# Fitting a minibinder to SAG1509

The binder covers a largely helical surface of the UPF0346 protein SAG1509 from Streptococcus agalactiae serotype V, where acidic side chains lie among aromatic and aliphatic ones. It is a 92-residue minibinder that meets this surface with the first two of its three helices.

Target sequence: MRKSFYSWLMTQRNPKSNEPVAILADYAFDETTFPKHSSDFETVSRYLEDEASFSFNLTDFDDIWEDYLNH

Starting binder: MREEVKELLEASERAFYELRREFFHLRVNSPNIDKADAAEAKETLKVVEEFLNRARALLDIDPEGALRALEEFARHFEILRQQVADAVRKAQ

This is the structural model for those sequences.
């Protein structure tokens, strides 16, 4: 079974990086409501769409998800 | 004025989310999609997101500016919608 997006994203954490994937990884690590068991784009996308307090470009999220699909 | 602009922003965000998800699935699932067309639509997608970000940042401090950003969003969003529709047609 493919790793969940969260599990893959945690391998991308890098406290020294300003790259969008590192920013998203840090957010997801701190956020208890993040959907940690999903490998479904719609589920995670809708979560981020509904998270008004997190200013993150969804066009960057799309690129990050494409990277996840290649690993 | 602010409440009306807020409602327009929220409707614009929902329209953006729906088309963005549609375009993502198109890019991932369509081996026939023209790469240049996809790149063009992706650039337009980034532009419309920037207008939404600007409208959100201005909503509480400059609602008229937020409205102007949403008018720019609407113009570019129509271009994006046409780009995605064209890409679907060509990929058939």
């Amino acid at each position: 079974m493919r790793k969940s997006f969260y599990s893959w994203l945690m391998t991308q954490r890098n406290p020294k990086s300003n790259e969008p994937v590192a920013i998203l990884a840090d957010y997801a690590f701190d956020e208890t409501t993040f959907p940690k068991h999903s490998s479904d784009f719609e589920t995670v996308s809708r979560y981020l769409e509904d998270e008004a307090s997190f200013s993150f470009n969804l066009t960057d999220f799309d690129d990050i998800w494409e990277d996840y699909l290649n690993h | 004025m602010r409440e009306e602009v807020k409602e327009l922003l929220e409707a614009s965000e929902r329209a953006f989310y729906e088309l963005r998800r549609e375009f993502f699935h198109l890019r991932v699932n369509s081996p026939n999609i023209d790469k240049a067309d996809a790149a063009e639509a992706k650039e337009t997608l980034k532009v419309v997101e920037e207008f939404l970000n600007r409208a959100r940042a201005l909503l509480d401090i400059d609602p008229e500016g937020a409205l102007r950003a949403l008018e720019e969003f609407a113009r570019h969003f129509e271009i994006l919608r046409q780009q995605v529709a064209d890409a679907v047609r060509k990929a058939q």

All structures and binding outcomes here are predictions, with no affinity measurements behind them. Each trial mutates the reference, the best binder so far.

## The acidic face and its surroundings

What do F16W, R27K and R56H do to the starting design? Binder Phe16 grazes target Thr59, Arg27 forms a salt bridge with target Glu66, and Arg56 has no lasting contact.

Predicted binding is about the same, so the reference stays. Trp16 rests against target Leu58, while binder Leu45 loses target Thr59. Lys27, still positive, preserves the bridge.

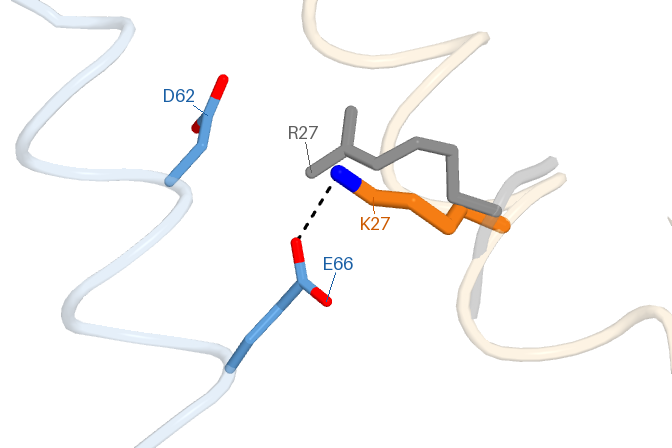
R27K is shown near target Asp62 and Glu66, with the old side chain gray, the new one orange and target residues blue. Throughout, dashed lines are the polar contacts of just the one model drawn; a bond that most other predictions lack is treated as absent in the text.

How do R14D, A57G and I61T fare, given that none of the original residues steadily touches the target?

They are expected to make little difference and are set aside. Their replacements also stay clear of the target, which probably explains the result.

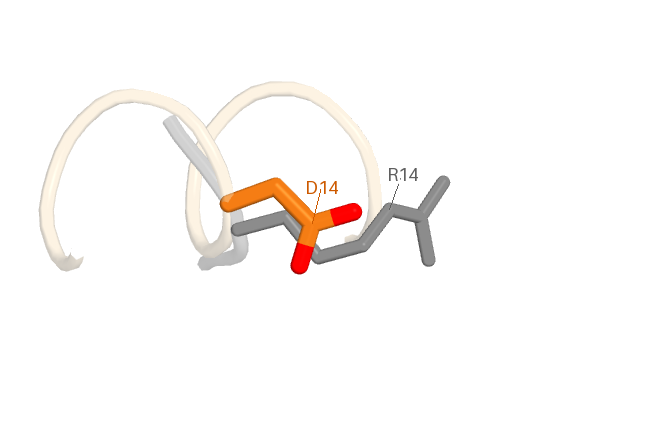
R14D is shown, with no target residue near enough to draw.

What happens when R27K comes with I33L and E78R? Binder Arg27 pairs with target Glu66, whereas Ile33 in a loop and Glu78 in helix 3 lack stable partners on the target.

The prediction hardly moves, and the reference stands. Lysine again supplies the salt bridge, apparently standing in for arginine, and the other replacements add no contact.

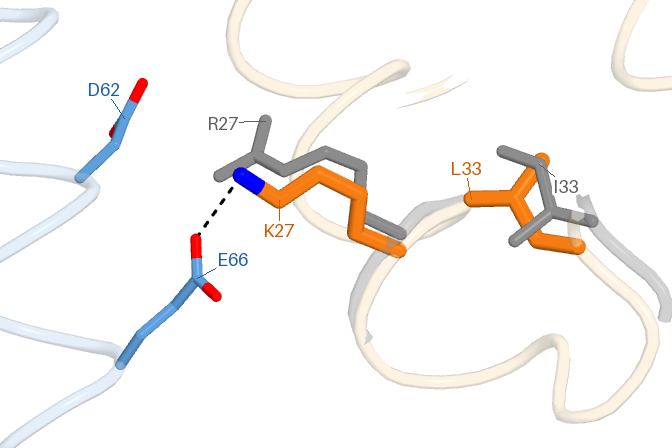
R27K and I33L are shown with target Asp62 and Glu66.

And if R27K comes with E7R and N29G? Unlike Arg27, binder Glu7 and Asn29 in helix 1 make no regular target contact.

This is a slightly better predicted binder and becomes the reference. Lys27 lies against target Glu66 and keeps the salt bridge, while Arg7 and Gly29 remain out of contact. The contacts do not explain the gain, and no single mutation can be credited.

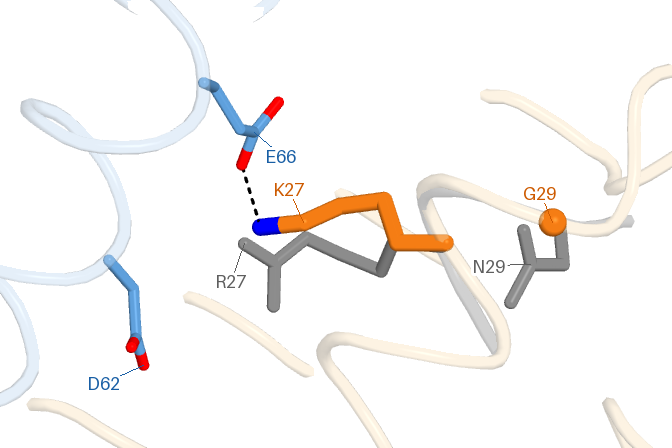
R27K and N29G are shown with target Asp62 and Glu66.

## Around target Phe41 and Glu42

What does H25Y do in helix 1, where the binder's histidine hydrogen-bonds to target Glu42?

Predicted binding stays level, and histidine is retained. Tyr25 keeps the hydrogen bond and leans on target Phe41, but binder Arg21 loses its salt bridge to Glu42. The gain and loss may cancel.

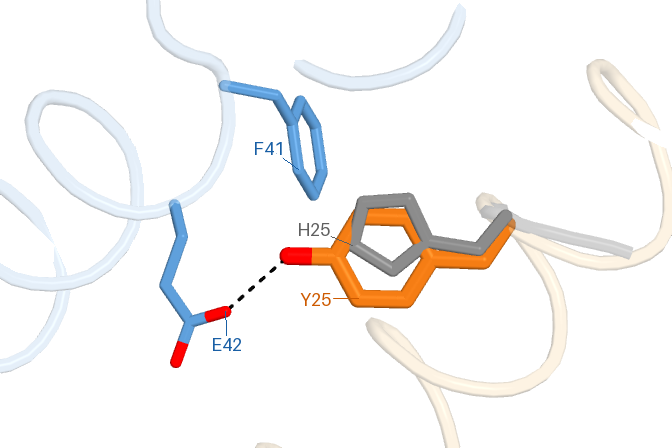
H25Y is shown beside target Phe41 and Glu42.

What follows from reversing a charge with R21E? Binder Arg21 lies against target Phe41 and bridges to target Glu42 and Glu49, though the target's positive Arg46 is close by.

The mutation is predicted to weaken binding and is dropped. Glu21 gives up those bridges and puts a negative charge near target Glu49, so attraction has probably turned into repulsion.

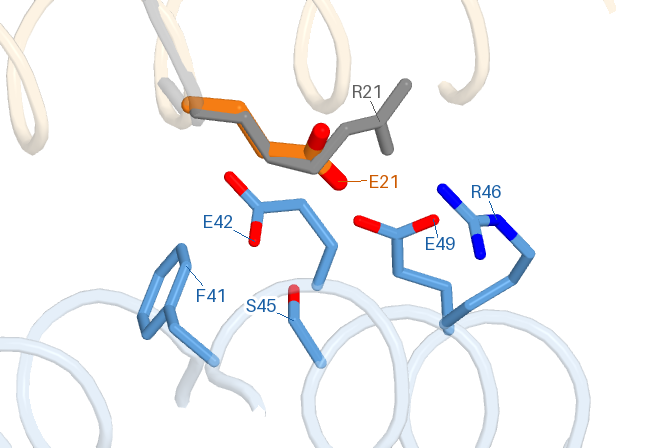
R21E is shown among target Phe41, Glu42, Ser45, Arg46 and Glu49.

## Around target Leu58 and Thr59

How do H25K, V28N and E49L act together? Binder His25 hydrogen-bonds to target Glu42, and Val28 touches target Leu69. The binder's own Glu49, in helix 2, lies against target Asn57 and hydrogen-bonds to the Leu58 and Thr59 backbone and the Thr59 side chain.

The result is a far poorer predicted binder and is discarded. Lys25 forms a salt bridge with target Glu42, and Asn28 keeps Leu69 while hydrogen-bonding to target Glu66. Leu49 touches target Thr59, but its side chain cannot hydrogen-bond, and binder Asn53 loses its bond to target Asn57. Losing this polar network is a likely cause, though E49L is not isolated.

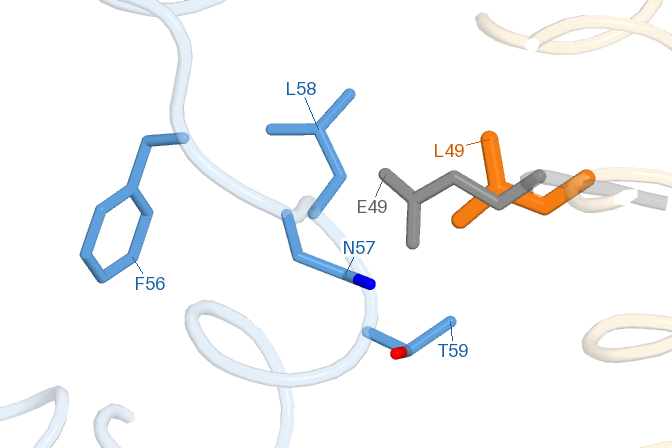
E49L is shown with target Phe56, Asn57, Leu58 and Thr59.

What if E49L comes instead with Y17H and K46Y? Binder Tyr17 contacts target Glu49 and Leu58, while Lys46 rests on target Thr59, which binder Glu49 also holds.

The set is expected to hurt and is not kept. His17 retains tyrosine's partners, and Tyr46 and Leu49 both meet target Asn57. The same hydrogen bonds disappear, which again suggests that the binder's glutamate matters.

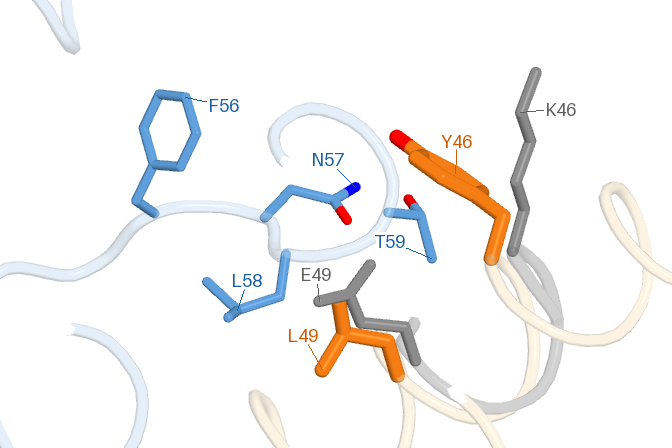
E49L and K46Y are shown with target Phe56, Asn57, Leu58 and Thr59.

What does Y17N do alone, removing the helix 1 ring that lies against target Glu49 and Leu58?

It is predicted to strengthen binding and joins the reference. Asn17 touches only target Glu49, and binder Val28 now reaches target Glu66. A smaller side chain may let the helix settle differently, but the contacts offer no clear explanation.

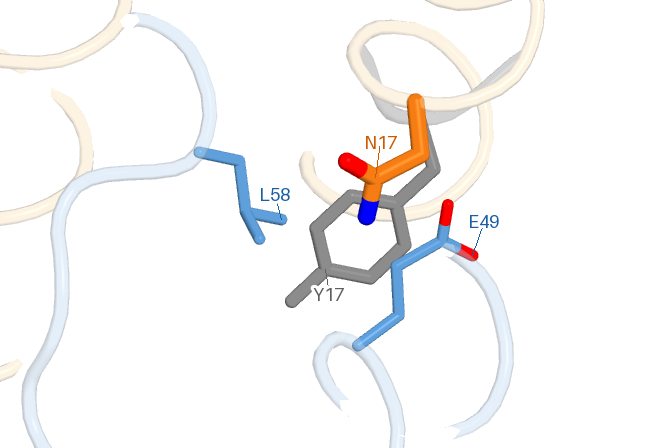
Y17N is shown beside target Glu49 and Leu58.

## The periphery and the charged contacts

Does R56H matter on its own, when this helix 2 arginine has no persistent target contact?

It is predicted to be roughly neutral and is left out. His56 finds no partner either, so there is probably little to gain or lose.

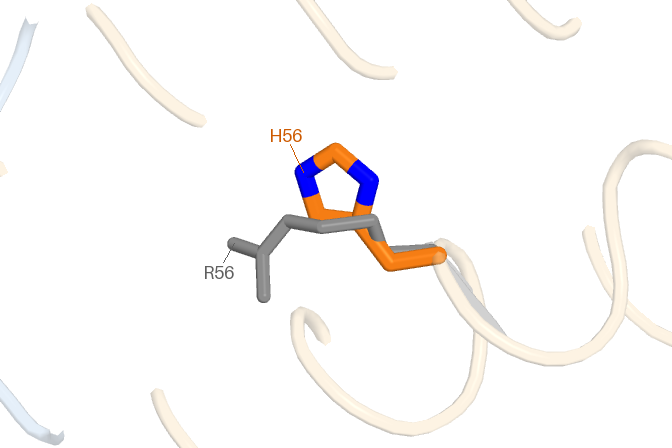
R56H is shown, with no target residue within drawing range.

What about E3D, R56H and Q82G, one in each helix, all replacing residues without steady target contacts?

Expected binding is much the same, and the reference holds. The new residues remain unengaged. Binder Val28 loses target Glu66, suggesting that this contact counts for little.

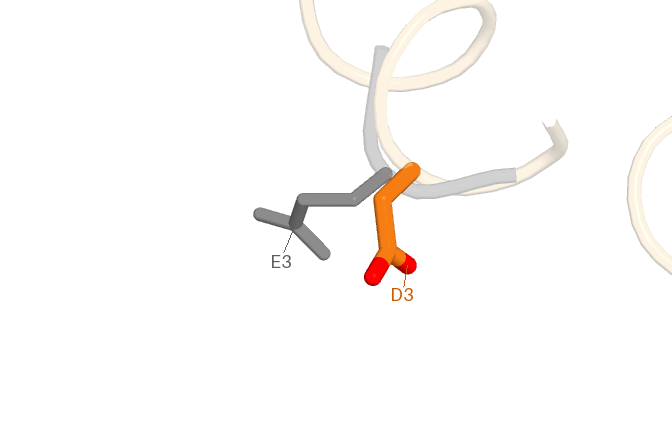
E3D is shown, with no target residue close enough to include.

How do F16Y, R21H and K42R fare? Binder Phe16 skims target Thr59, Arg21 bridges to target Glu42 and Glu49, and Lys42 pairs with target Asp63.

They give a poorer predicted binder and are dropped. Tyr16 only brushes target Leu58 and Thr59, and Arg42 keeps its bridge. His21 hydrogen-bonds to target Glu42, Ser45 and Glu49 but forms no salt bridges. Histidine is mostly uncharged, so lost attraction is a plausible cause, consistent with R21E but not isolated here.

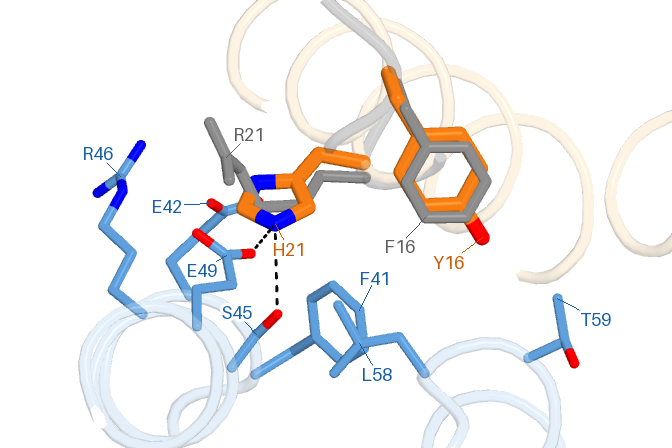
R21H and F16Y are shown with target residues including Glu42, Ser45, Glu49, Leu58 and Thr59.

## The target loop from Ser53 to Asn57

What comes of E13L, R56H and L67F, when binder Glu13, Arg56 and Leu67 all lack a steady hold on the target?

Together they are expected to help slightly, and they are carried forward. Leu13 in helix 1 and His56 in helix 2 both meet target Phe54, while Phe67 makes no contact. Covering that aromatic ring may supply the gain. Since R56H alone changes little, any benefit from it seems to depend on its companions.

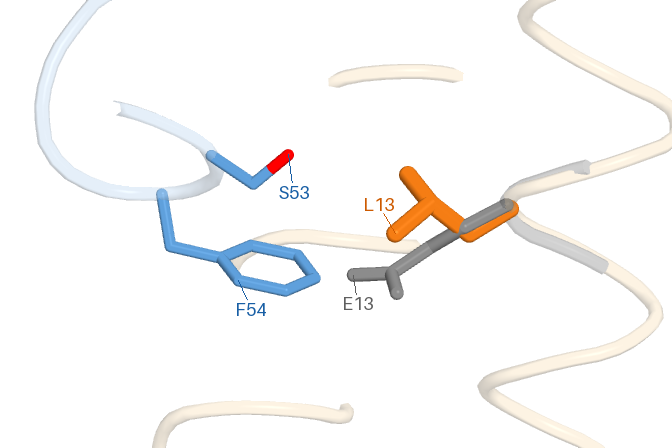
E13L is shown near target Ser53 and Phe54.

What does N53W do in helix 2, where the binder's asparagine hydrogen-bonds to target Asn57?

Predicted binding is essentially unchanged, so asparagine stays. Trp53 keeps a hydrogen bond to Asn57 and spreads along target Phe54 through Asn57, while binder Glu49 sits less snugly on target Thr59. A broader contact need not be a better one.

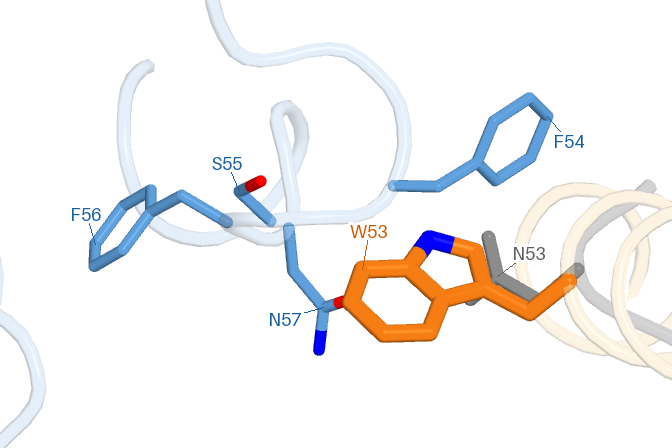
N53W is shown with target Phe54, Ser55, Phe56 and Asn57.

What is the effect of K42R, N53S and H56R? Binder Lys42 touches target Thr59 and bridges to Asp63, Asn53 bonds to target Asn57, and His56 rests on target Phe54.

They are predicted to weaken binding and are not adopted. Arg42 keeps the bridge, but Ser53 scarcely reaches Asn57, and neither Arg56 nor Leu13 holds Phe54. A looser grip on the loop is the likely reason, though each mutation's share is unknown.

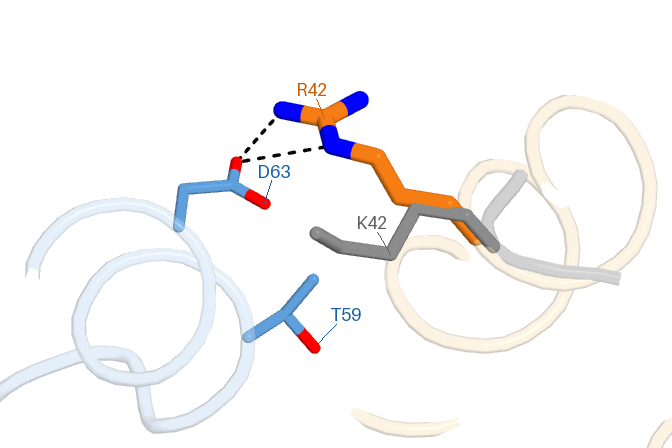
K42R is shown beside target Thr59 and Asp63.

## The whole interface

The best design carries E7R, E13L, Y17N, R27K, N29G, R56H and L67F. It is a far better predicted binder than the start, with a confidently modelled interface.

Final binder: MREEVKRLLEASLRAFNELRREFFHLKVGSPNIDKADAAEAKETLKVVEEFLNRAHALLDIDPEGAFRALEEFARHFEILRQQVADAVRKAQ

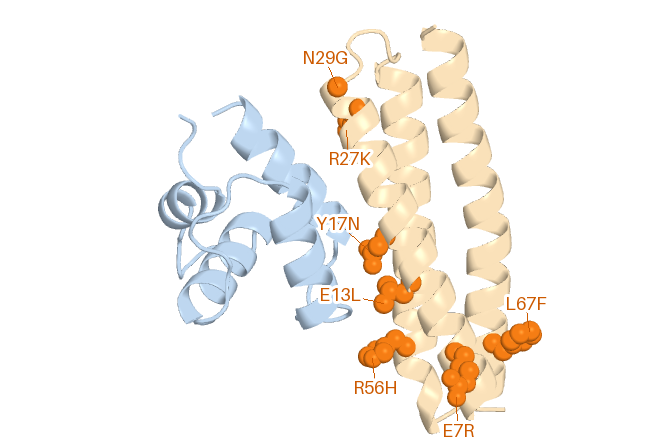
The final complex is shown with the target pale blue, the binder pale orange and side chains that differ from the start as orange spheres.

The predictions favor positive side chains facing the target's acids. The clearest case is binder Arg21, against target Glu42 and Glu49. Binder Arg20, never varied, bridges to target Glu49 and Asp62, Lys42 pairs with target Asp63, and either lysine or arginine at position 27 suits target Glu66. Binder Phe24, also untested, and Val28 provide nonpolar cover for target Phe41, Trp65 and Leu69.

They also favor asparagine over tyrosine at binder position 17 and, judging from combined mutations, a glutamate at 49 to hold the target's Leu58 and Thr59 backbone. Position 53 appears to want a side chain that can hydrogen-bond to target Asn57, with Leu13 and His56 covering target Phe54. The changes to avoid, on these predictions, are removing the positive charge at binder position 21, making position 49 nonpolar, and withdrawing from the target's loop.